# A nanobody against a Roseburia DEAD/DEAH box helicase family protein

This site poses a problem of mixed chemistry. Nonpolar side chains lie beside charges of both signs and exposed backbone, so a binder must cover greasy surface without stranding polar groups. The target is a DEAD/DEAH box helicase family protein from Roseburia, possibly a single domain of it, and the binder is a 120-residue nanobody. All structures and binding effects described here are computed, not measured in a laboratory.

Target: MTRAGTGKTYASAFAMRELGFRRVLFLVHRGQLARQTRKSYEKVFANTVSMGLVGAGYHEYEADYVFATVQTLNRDEHLLQYAKDAFDCIVLDDERVIIRTKLEKPSKIKGLALI

Starting nanobody: EVQLVESGGGLVQAGGSLRLSCAASGFTVSTAGMYWYRQAPGKEREWVAAIGSGGLLLYADSVKGRFTISRDNSKNTVYLQMNSLKPEDTAVYYCNVLRYDSDGRHHDYWGQGTQVTVSS

Co-folded model of the target and the binder:
Amino acid sequence: MTRAGTGKTYASAFAMRELGFRRVLFLVHRGQLARQTRKSYEKVFANTVSMGLVGAGYHEYEADYVFATVQTLNRDEHLLQYAKDAFDCIVLDDERVIIRTKLEKPSKIKGLALI
Amino acid sequence: EVQLVESGGGLVQAGGSLRLSCAASGFTVSTAGMYWYRQAPGKEREWVAAIGSGGLLLYADSVKGRFTISRDNSKNTVYLQMNSLKPEDTAVYYCNVLRYDSDGRHHDYWGQGTQVTVSS
């Protein structure tokens, strides 16, 4: 399990910056990791993009970088807040990225590439 | 005006190689992430490879180890070297860049595509 602030988290943040993605959905399996990953990304990006949480009482749907659990985004109440092309990239567990694909329930996501 | 022009496609036997080129104008390729996509008949367009502004390289699993994306900044051109080609690589290949304006609106720019046909 990847923790926020590890080498993988910083590597994924640097990758997103290099790739020029402004609209990123970051999916993890635990809410604590989502919050910690957001903090790590804030250190890398400073104030160049907005960072937000969705789920567990957070509703920051319009942030540039959105951090959520897989469970949260499997719910239609959160998923349907987004157009299918809302994100340039979806990052799974700091390991796998899905570039420029249509948003669907995380349990159905295919077409992975490794960072 | 952003423009992307692909070239280098053609007919090749399985196991063969091709190098695709994407000549860019209207922006500097070294300042952007650049992407290759492909679309086979009757299928959705799919991502193939990416090169980051700092040289980060990413590949779809289906092409990893066989395809290499690269960049020549002096020619403002991105390449896709395709080795060990398979019939399932047959597609129109597109170069792509994603840019944002000052209002935060995204703009996708695509080339016209170049056909790659791999015969068995």

Numbering is sequential along each chain and follows no antibody scheme. At the outset, the nanobody's CDR2 lies against a target helix bearing Ala15, Glu18 and Leu19. Its CDR3 reaches the target's Arg22, Asp88 and Arg100, and framework Trp47 rests on target Ile99 and Ala113. Each design is made from, and compared with, the baseline, meaning the best design so far. Mutations are always in the nanobody.

## The helix and its flanking charges

The first design changes leucine 58 to aspartate and aspartate 108 to glutamine, and predicted binding is far weaker than in the baseline. No reliable complex emerges. Leu58 had covered target Leu19, and Asp108 had formed a salt bridge with target Arg100. Putting charge beside a nonpolar patch and breaking an ion pair could each be costly.

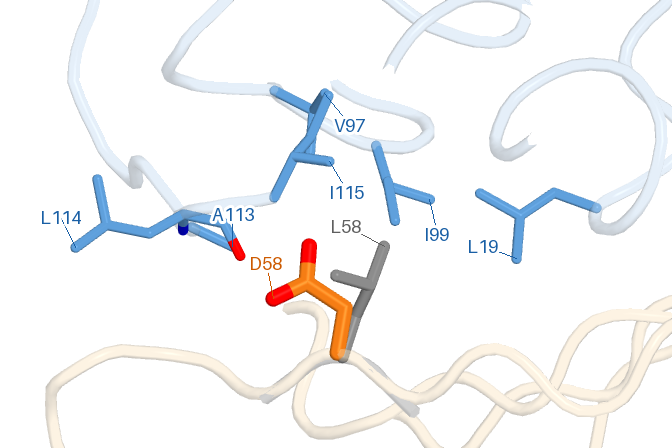
Leucine 58 to aspartate, overlaid on the earlier pose near target Leu19, Val97 and Ile99, with the old side chain gray, the new one orange and target residues blue. Each close-up shows one of several predicted models, with close polar atoms joined by dashes; the text follows the consensus of the predictions, so the two can differ.

The predicted outcome of glycine 55 to glutamate with leucine 98 to phenylalanine is no real change in binding. Position 55 still hydrogen-bonds to target Glu18 through its backbone. Phe98 trades target Asp88 for Gly20, Phe21 and Arg100, while the binder's His106 leaves target Arg23. The contacts shift without net benefit, and the baseline stands.

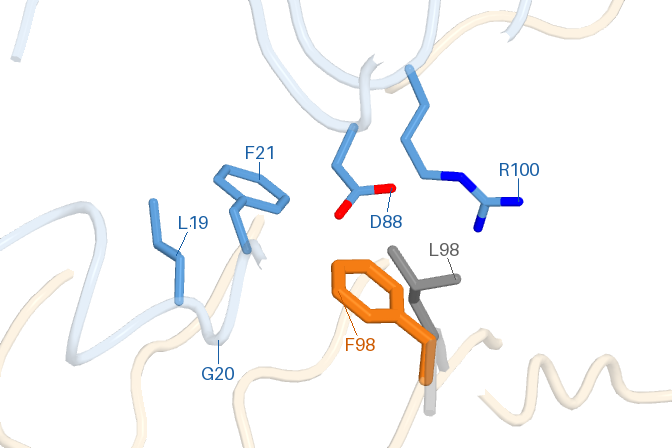
Leucine 98 to phenylalanine, with target Gly20, Phe21, Asp88 and Arg100.

Glycine 52 to tyrosine with leucine 98 to isoleucine marks a large predicted regression, with no dependable placement on the target. Gly52 had only grazed target Glu18 and Leu19, perhaps in a space too tight for a ring. Branching at position 98, formerly against target Asp88, may also contribute.

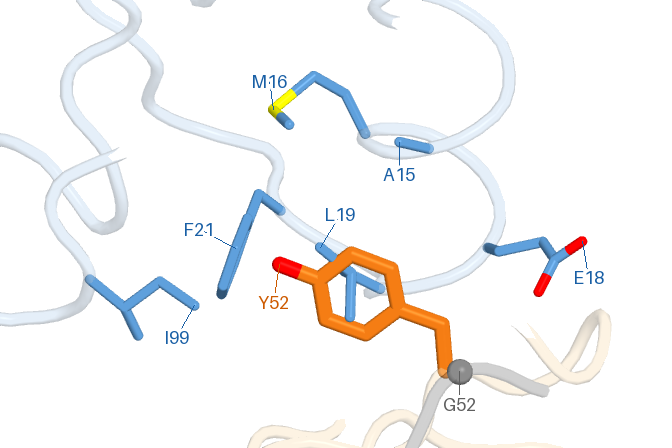
Glycine 52 to tyrosine, overlaid on the earlier pose beside target Ala15, Glu18 and Leu19.

Changing serine 53 to glycine and tyrosine 100 to alanine sharply lowers predicted affinity and leaves the pose uncertain. Ser53 had hydrogen-bonded to the backbone of target Glu18, while Tyr100 lay against target Arg22 and bonded to Asp88. Both mutations strip away side chains that were in use.

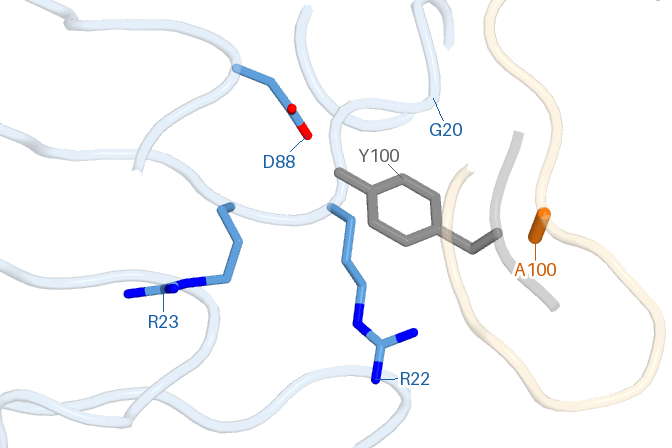
Tyrosine 100 to alanine, with target Arg22, Arg23 and Asp88.

Owing to tyrosine 35 to glutamine, leucine 58 to glutamate and tyrosine 100 to lysine, the modelled complex weakens greatly and has no trustworthy geometry. Tyr35 had bonded to the backbone of target Leu19 and touched Phe21. Its ring is gone, an acid again replaces the leucine over target Leu19, and a positive charge replaces the ring beside target Arg22.

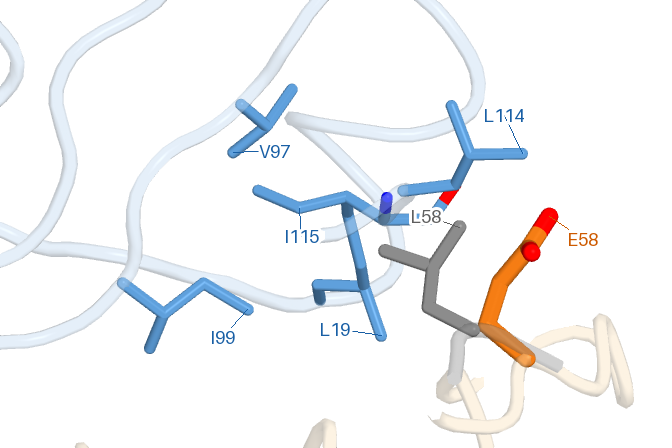
Leucine 58 to glutamate, with target Leu19, Val97 and Ile99.

Carrying tyrosine 35 to phenylalanine and aspartate 108 to glutamate, the nanobody is predicted to bind more strongly than the baseline. Phe35 gives up the hydrogen bond but contacts both target Leu19 and Phe21. Glu108 keeps the salt bridge to target Arg100, with a longer reach that may suit it. The binder's Leu58, Leu98 and His106 lose contact with target Leu19, Asp88 and Arg23, respectively. Neither mutation can be credited alone, and both pass into the new baseline.

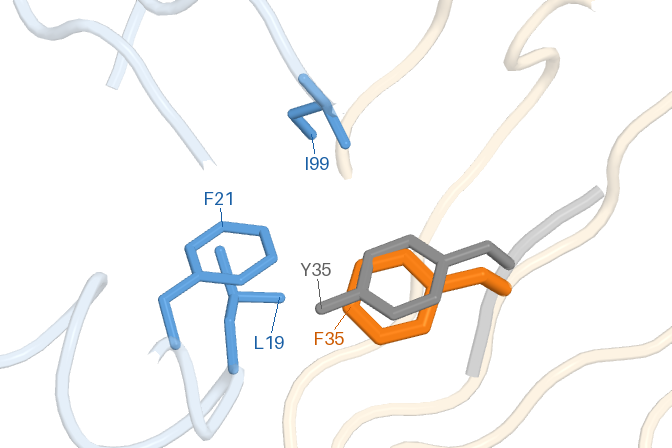
Tyrosine 35 to phenylalanine, with target Leu19, Phe21 and Ile99.

## The helix face and the adjoining loop

In the variant with leucine 56 to arginine and histidine 106 to tyrosine, predicted binding is far weaker. Leu56 had nestled against target Ala15 and Leu19 and bonded through its backbone to Glu18, whereas Arg56 finds no lasting partner. Tyr106 reaches target Arg22, but Trp47 loses a baseline contact with target Leu112. A long, charged side chain seems ill suited to this nonpolar part of the helix.

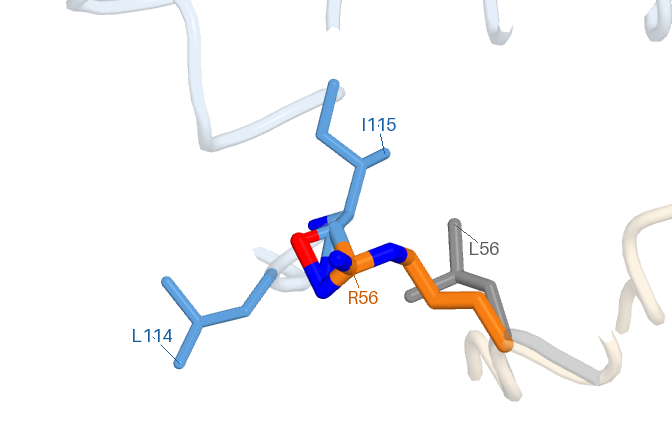
Leucine 56 to arginine, with the old binder overlaid on the new pose near target Leu114 and Ile115.

The result of leucine 56 to valine, tyrosine 100 to phenylalanine and glycine 104 to isoleucine is a large predicted loss of binding. The shorter Val56 retains target Glu18 and Leu19 but misses Ala15. Phe100 spreads over target Gly20, Phe21 and Arg22, Ile104 makes no stable contact, and Trp47 again leaves target Leu112. Poorer filling at position 56 is one possible cause.

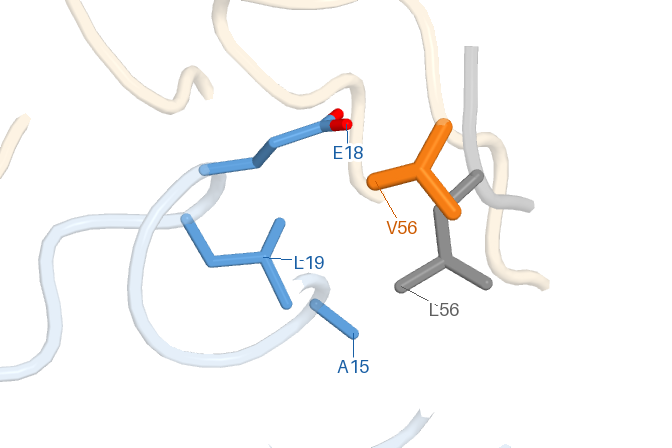
Leucine 56 to valine, with target Ala15, Glu18 and Leu19.

Leucine 98 to valine, tyrosine 100 to tryptophan and histidine 106 to leucine together give a predicted regression. Leu98 had rested on target Phe21, but Val98 only brushes Gly20. Trp100 contacts target Arg22 as the tyrosine did, and Leu106 scarcely reaches it. The shortened side chain at 98 may account for the decline.

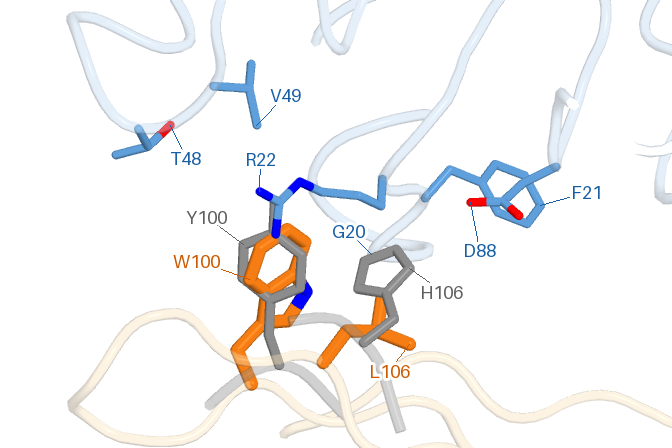
Tyrosine 100 to tryptophan and histidine 106 to leucine, with target Gly20, Phe21, Arg22 and Asp88.

## Close approaches to the helix

Changing alanine 50 to valine and serine 53 to lysine greatly lowers predicted affinity. Val50 settles against target Leu19 while Phe35 loses that contact, suggesting competition for the same surface. Lys53 touches target Glu18 but forfeits the serine's hydrogen bonds and forms no salt bridge, despite the opposite charges.

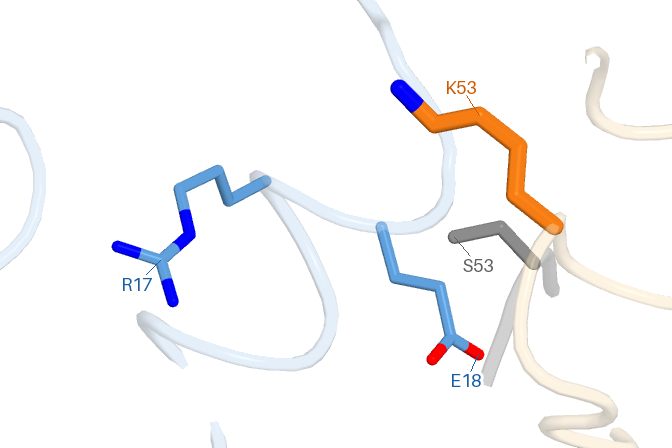
Serine 53 to lysine, with target Arg17 and Glu18.

With glycine 33 to proline and leucine 56 to methionine, the modelled complex weakens severely and cannot be placed with confidence. Gly33 had sat at the very edge of target Glu18 and Leu19. Proline adds bulk and constrains the backbone there, while flexible methionine may not reproduce leucine's fit on target Ala15 and Leu19.

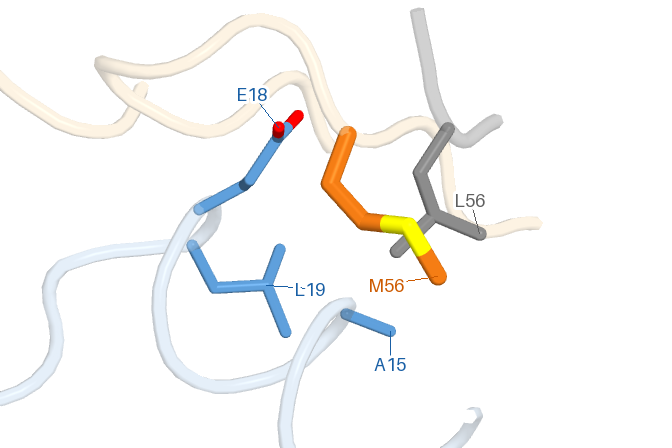
Leucine 56 to methionine, with target Ala15, Glu18 and Leu19.

Carrying glycine 33 to isoleucine and glutamate 108 to arginine, the nanobody is expected to be a far weaker binder. No credible pose results. Isoleucine may crowd the end of the target helix, and Arg108 would set a like charge against target Arg100, where the salt bridge had been.

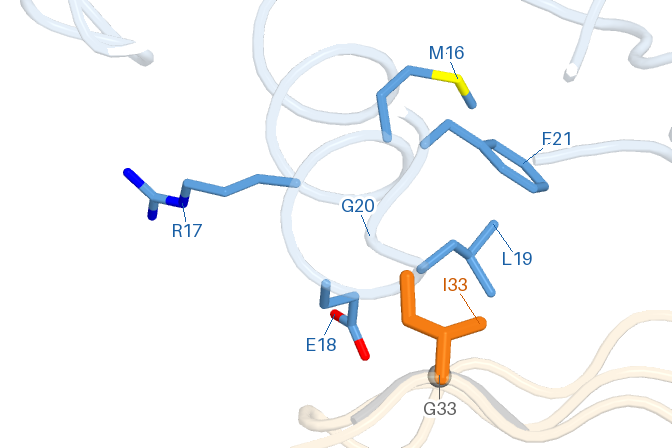
Glycine 33 to isoleucine, overlaid on the earlier pose near target Glu18, Leu19 and Phe21.

In the variant with glycine 52 to asparagine and glutamate 108 to tyrosine, predicted binding is again far weaker and the pose unresolved. Even a modest side chain at 52 may be too much beside target Glu18 and Leu19, although the loss of the acid facing target Arg100 could also explain the result.

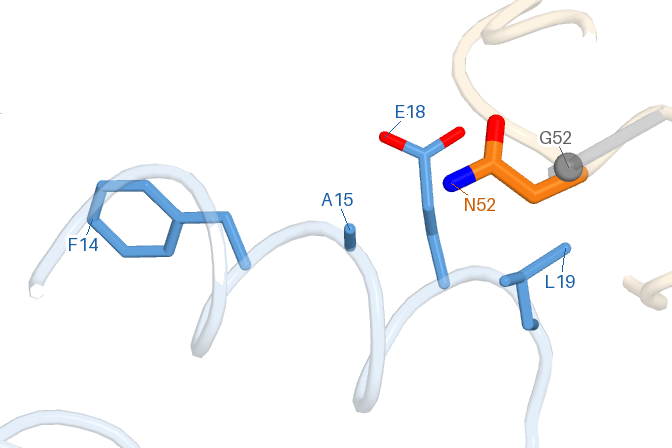
Glycine 52 to asparagine, overlaid on the earlier pose near target Ala15, Glu18 and Leu19.

The outcome of threonine 31 to isoleucine with serine 53 to arginine is a predicted loss of binding. Position 31 stays clear of the target. Arg53 keeps the backbone-to-backbone bond with target Glu18 and touches that residue, but exchanges serine's additional bond to it for one to the backbone of target Arg17. These contacts do not clearly explain the decline.

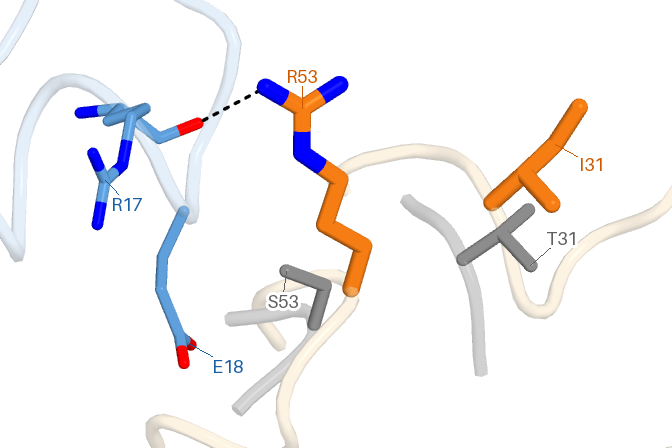
Serine 53 to arginine and threonine 31 to isoleucine, with target Arg17 and Glu18.

## The surfaces around target Glu18 and Arg22

Phenylalanine 35 to tyrosine, glycine 54 to arginine and tyrosine 100 to tryptophan together give a predicted improvement. Tyr35 regains its bond to the backbone of target Leu19 while still contacting Leu19 and Phe21. Arg54 keeps its backbone bond to target Glu18 and adds packing there. Trp100 stays on target Arg22, extends to Val49 and bonds to the backbone of Gly20.

Elsewhere, Leu58 returns to target Leu19 and Leu98 meets target Gly20, while Trp47 leaves target Leu112 and Ser53 loses its additional bond to target Glu18. Tryptophan 100 also appeared in a poorer design, so its value may depend on neighbors such as Leu98. All three mutations enter the baseline.

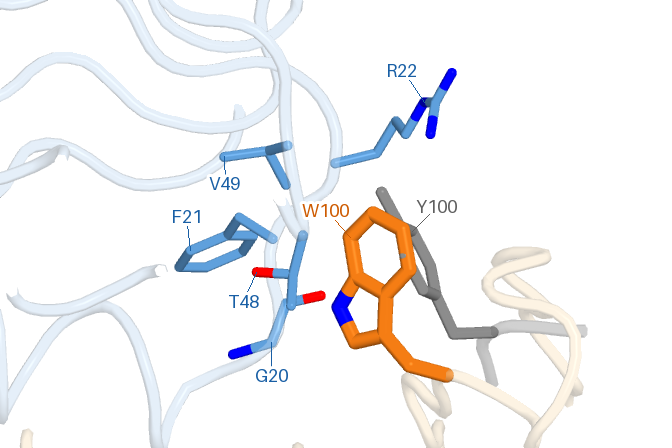
Tyrosine 100 to tryptophan, with target Gly20, Phe21, Arg22 and Val49.

Changing arginine 54 to glutamine and arginine 99 to tryptophan raises predicted affinity further. Gln54 preserves the contacts with target Glu18, so these need no positive charge. Trp99 only skims target Gly20, where Arg99 had no regular contact. Trp100 shifts its backbone partner from target Gly20 to Phe21 and reaches Asp64, and Tyr37 gains a hydrogen bond to target Arg100. The benefit may therefore be indirect, and both mutations join the baseline.

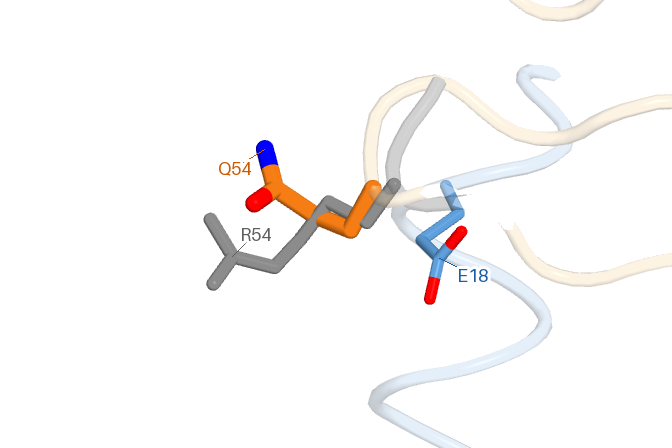
Arginine 54 to glutamine, with target Glu18.

Owing to leucine 56 to phenylalanine and glutamate 108 to tyrosine, the modelled complex weakens greatly. Phe56 keeps leucine's contacts and adds target Ile115, but Tyr35 and Leu58 lose their packing on target Leu19, with Leu58 moving to Val97. Trp100 returns its bond to target Gly20, and Gly104 gains one to target Arg22. Tyr108 touches and hydrogen-bonds to target Arg100 without pairing its charge. The new contacts apparently cannot offset the lost salt bridge and the poorer cover of target Leu19.

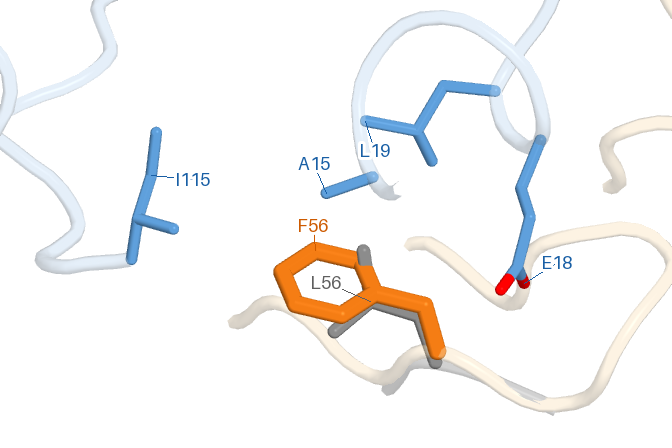
Leucine 56 to phenylalanine, with target Ala15, Glu18, Leu19 and Ile115.

Carrying leucine 56 to tyrosine and tryptophan 100 to lysine, the nanobody is predicted to bind far more weakly. Tyr56 holds target Ala15 and Glu18 but loses Leu19, as does Leu58, which shifts to target Val97. Lys100 reaches only target Thr48, abandoning the tryptophan's broad footprint. The bonds from Tyr37 to target Arg100 and from His106 to target Gly20 also disappear.

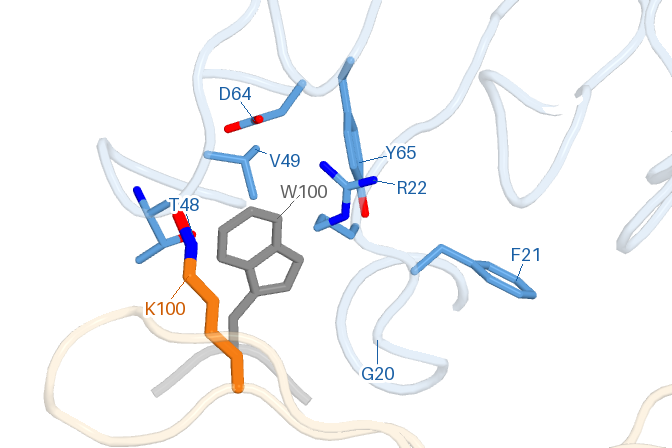
Tryptophan 100 to lysine, with target Gly20, Phe21, Arg22, Thr48, Val49 and Asp64.

## The whole interface

The best design overall differs from the start by glycine 54 to glutamine, arginine 99 to tryptophan, tyrosine 100 to tryptophan and aspartate 108 to glutamate. Its interface is modelled with confidence, and its predicted binding is far stronger than that of the starting nanobody.

Final nanobody: EVQLVESGGGLVQAGGSLRLSCAASGFTVSTAGMYWYRQAPGKEREWVAAIGSQGLLLYADSVKGRFTISRDNSKNTVYLQMNSLKPEDTAVYYCNVLWWDSDGRHHEYWGQGTQVTVSS

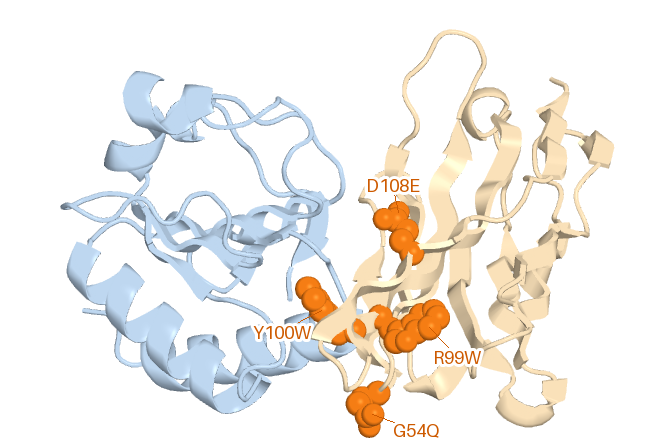
The final complex, with the target pale blue, the binder pale orange and side chains that differ from the start as orange spheres.

Because every design combines mutations, preferences at single positions remain inferences. At the target helix, the predictions favor a CDR2 whose backbone at 53 to 56 hydrogen-bonds to target Glu18, with serine at 53 and glutamine at 54. They favor nonpolar cover for target Leu19 from leucines at 56 and 58, and tyrosine or phenylalanine at 35, which also meets target Phe21.

At the adjoining target loop, they favor Leu98 on Gly20 and Phe21, the broad ring of Trp100 across Arg22, Val49 and Asp64, and His106 bonding to the loop's backbone, with Trp99 alongside. Target Arg100 is best met by an acid at 108, supported by Tyr37, while Trp47 covers target Ile99 and Ala113.

The predictions disfavor side chains on glycines 33 and 52, acids at 58, long basic residues at 53, alanine or lysine at 100, loss of the negative charge at 108, and every tested replacement of Leu56.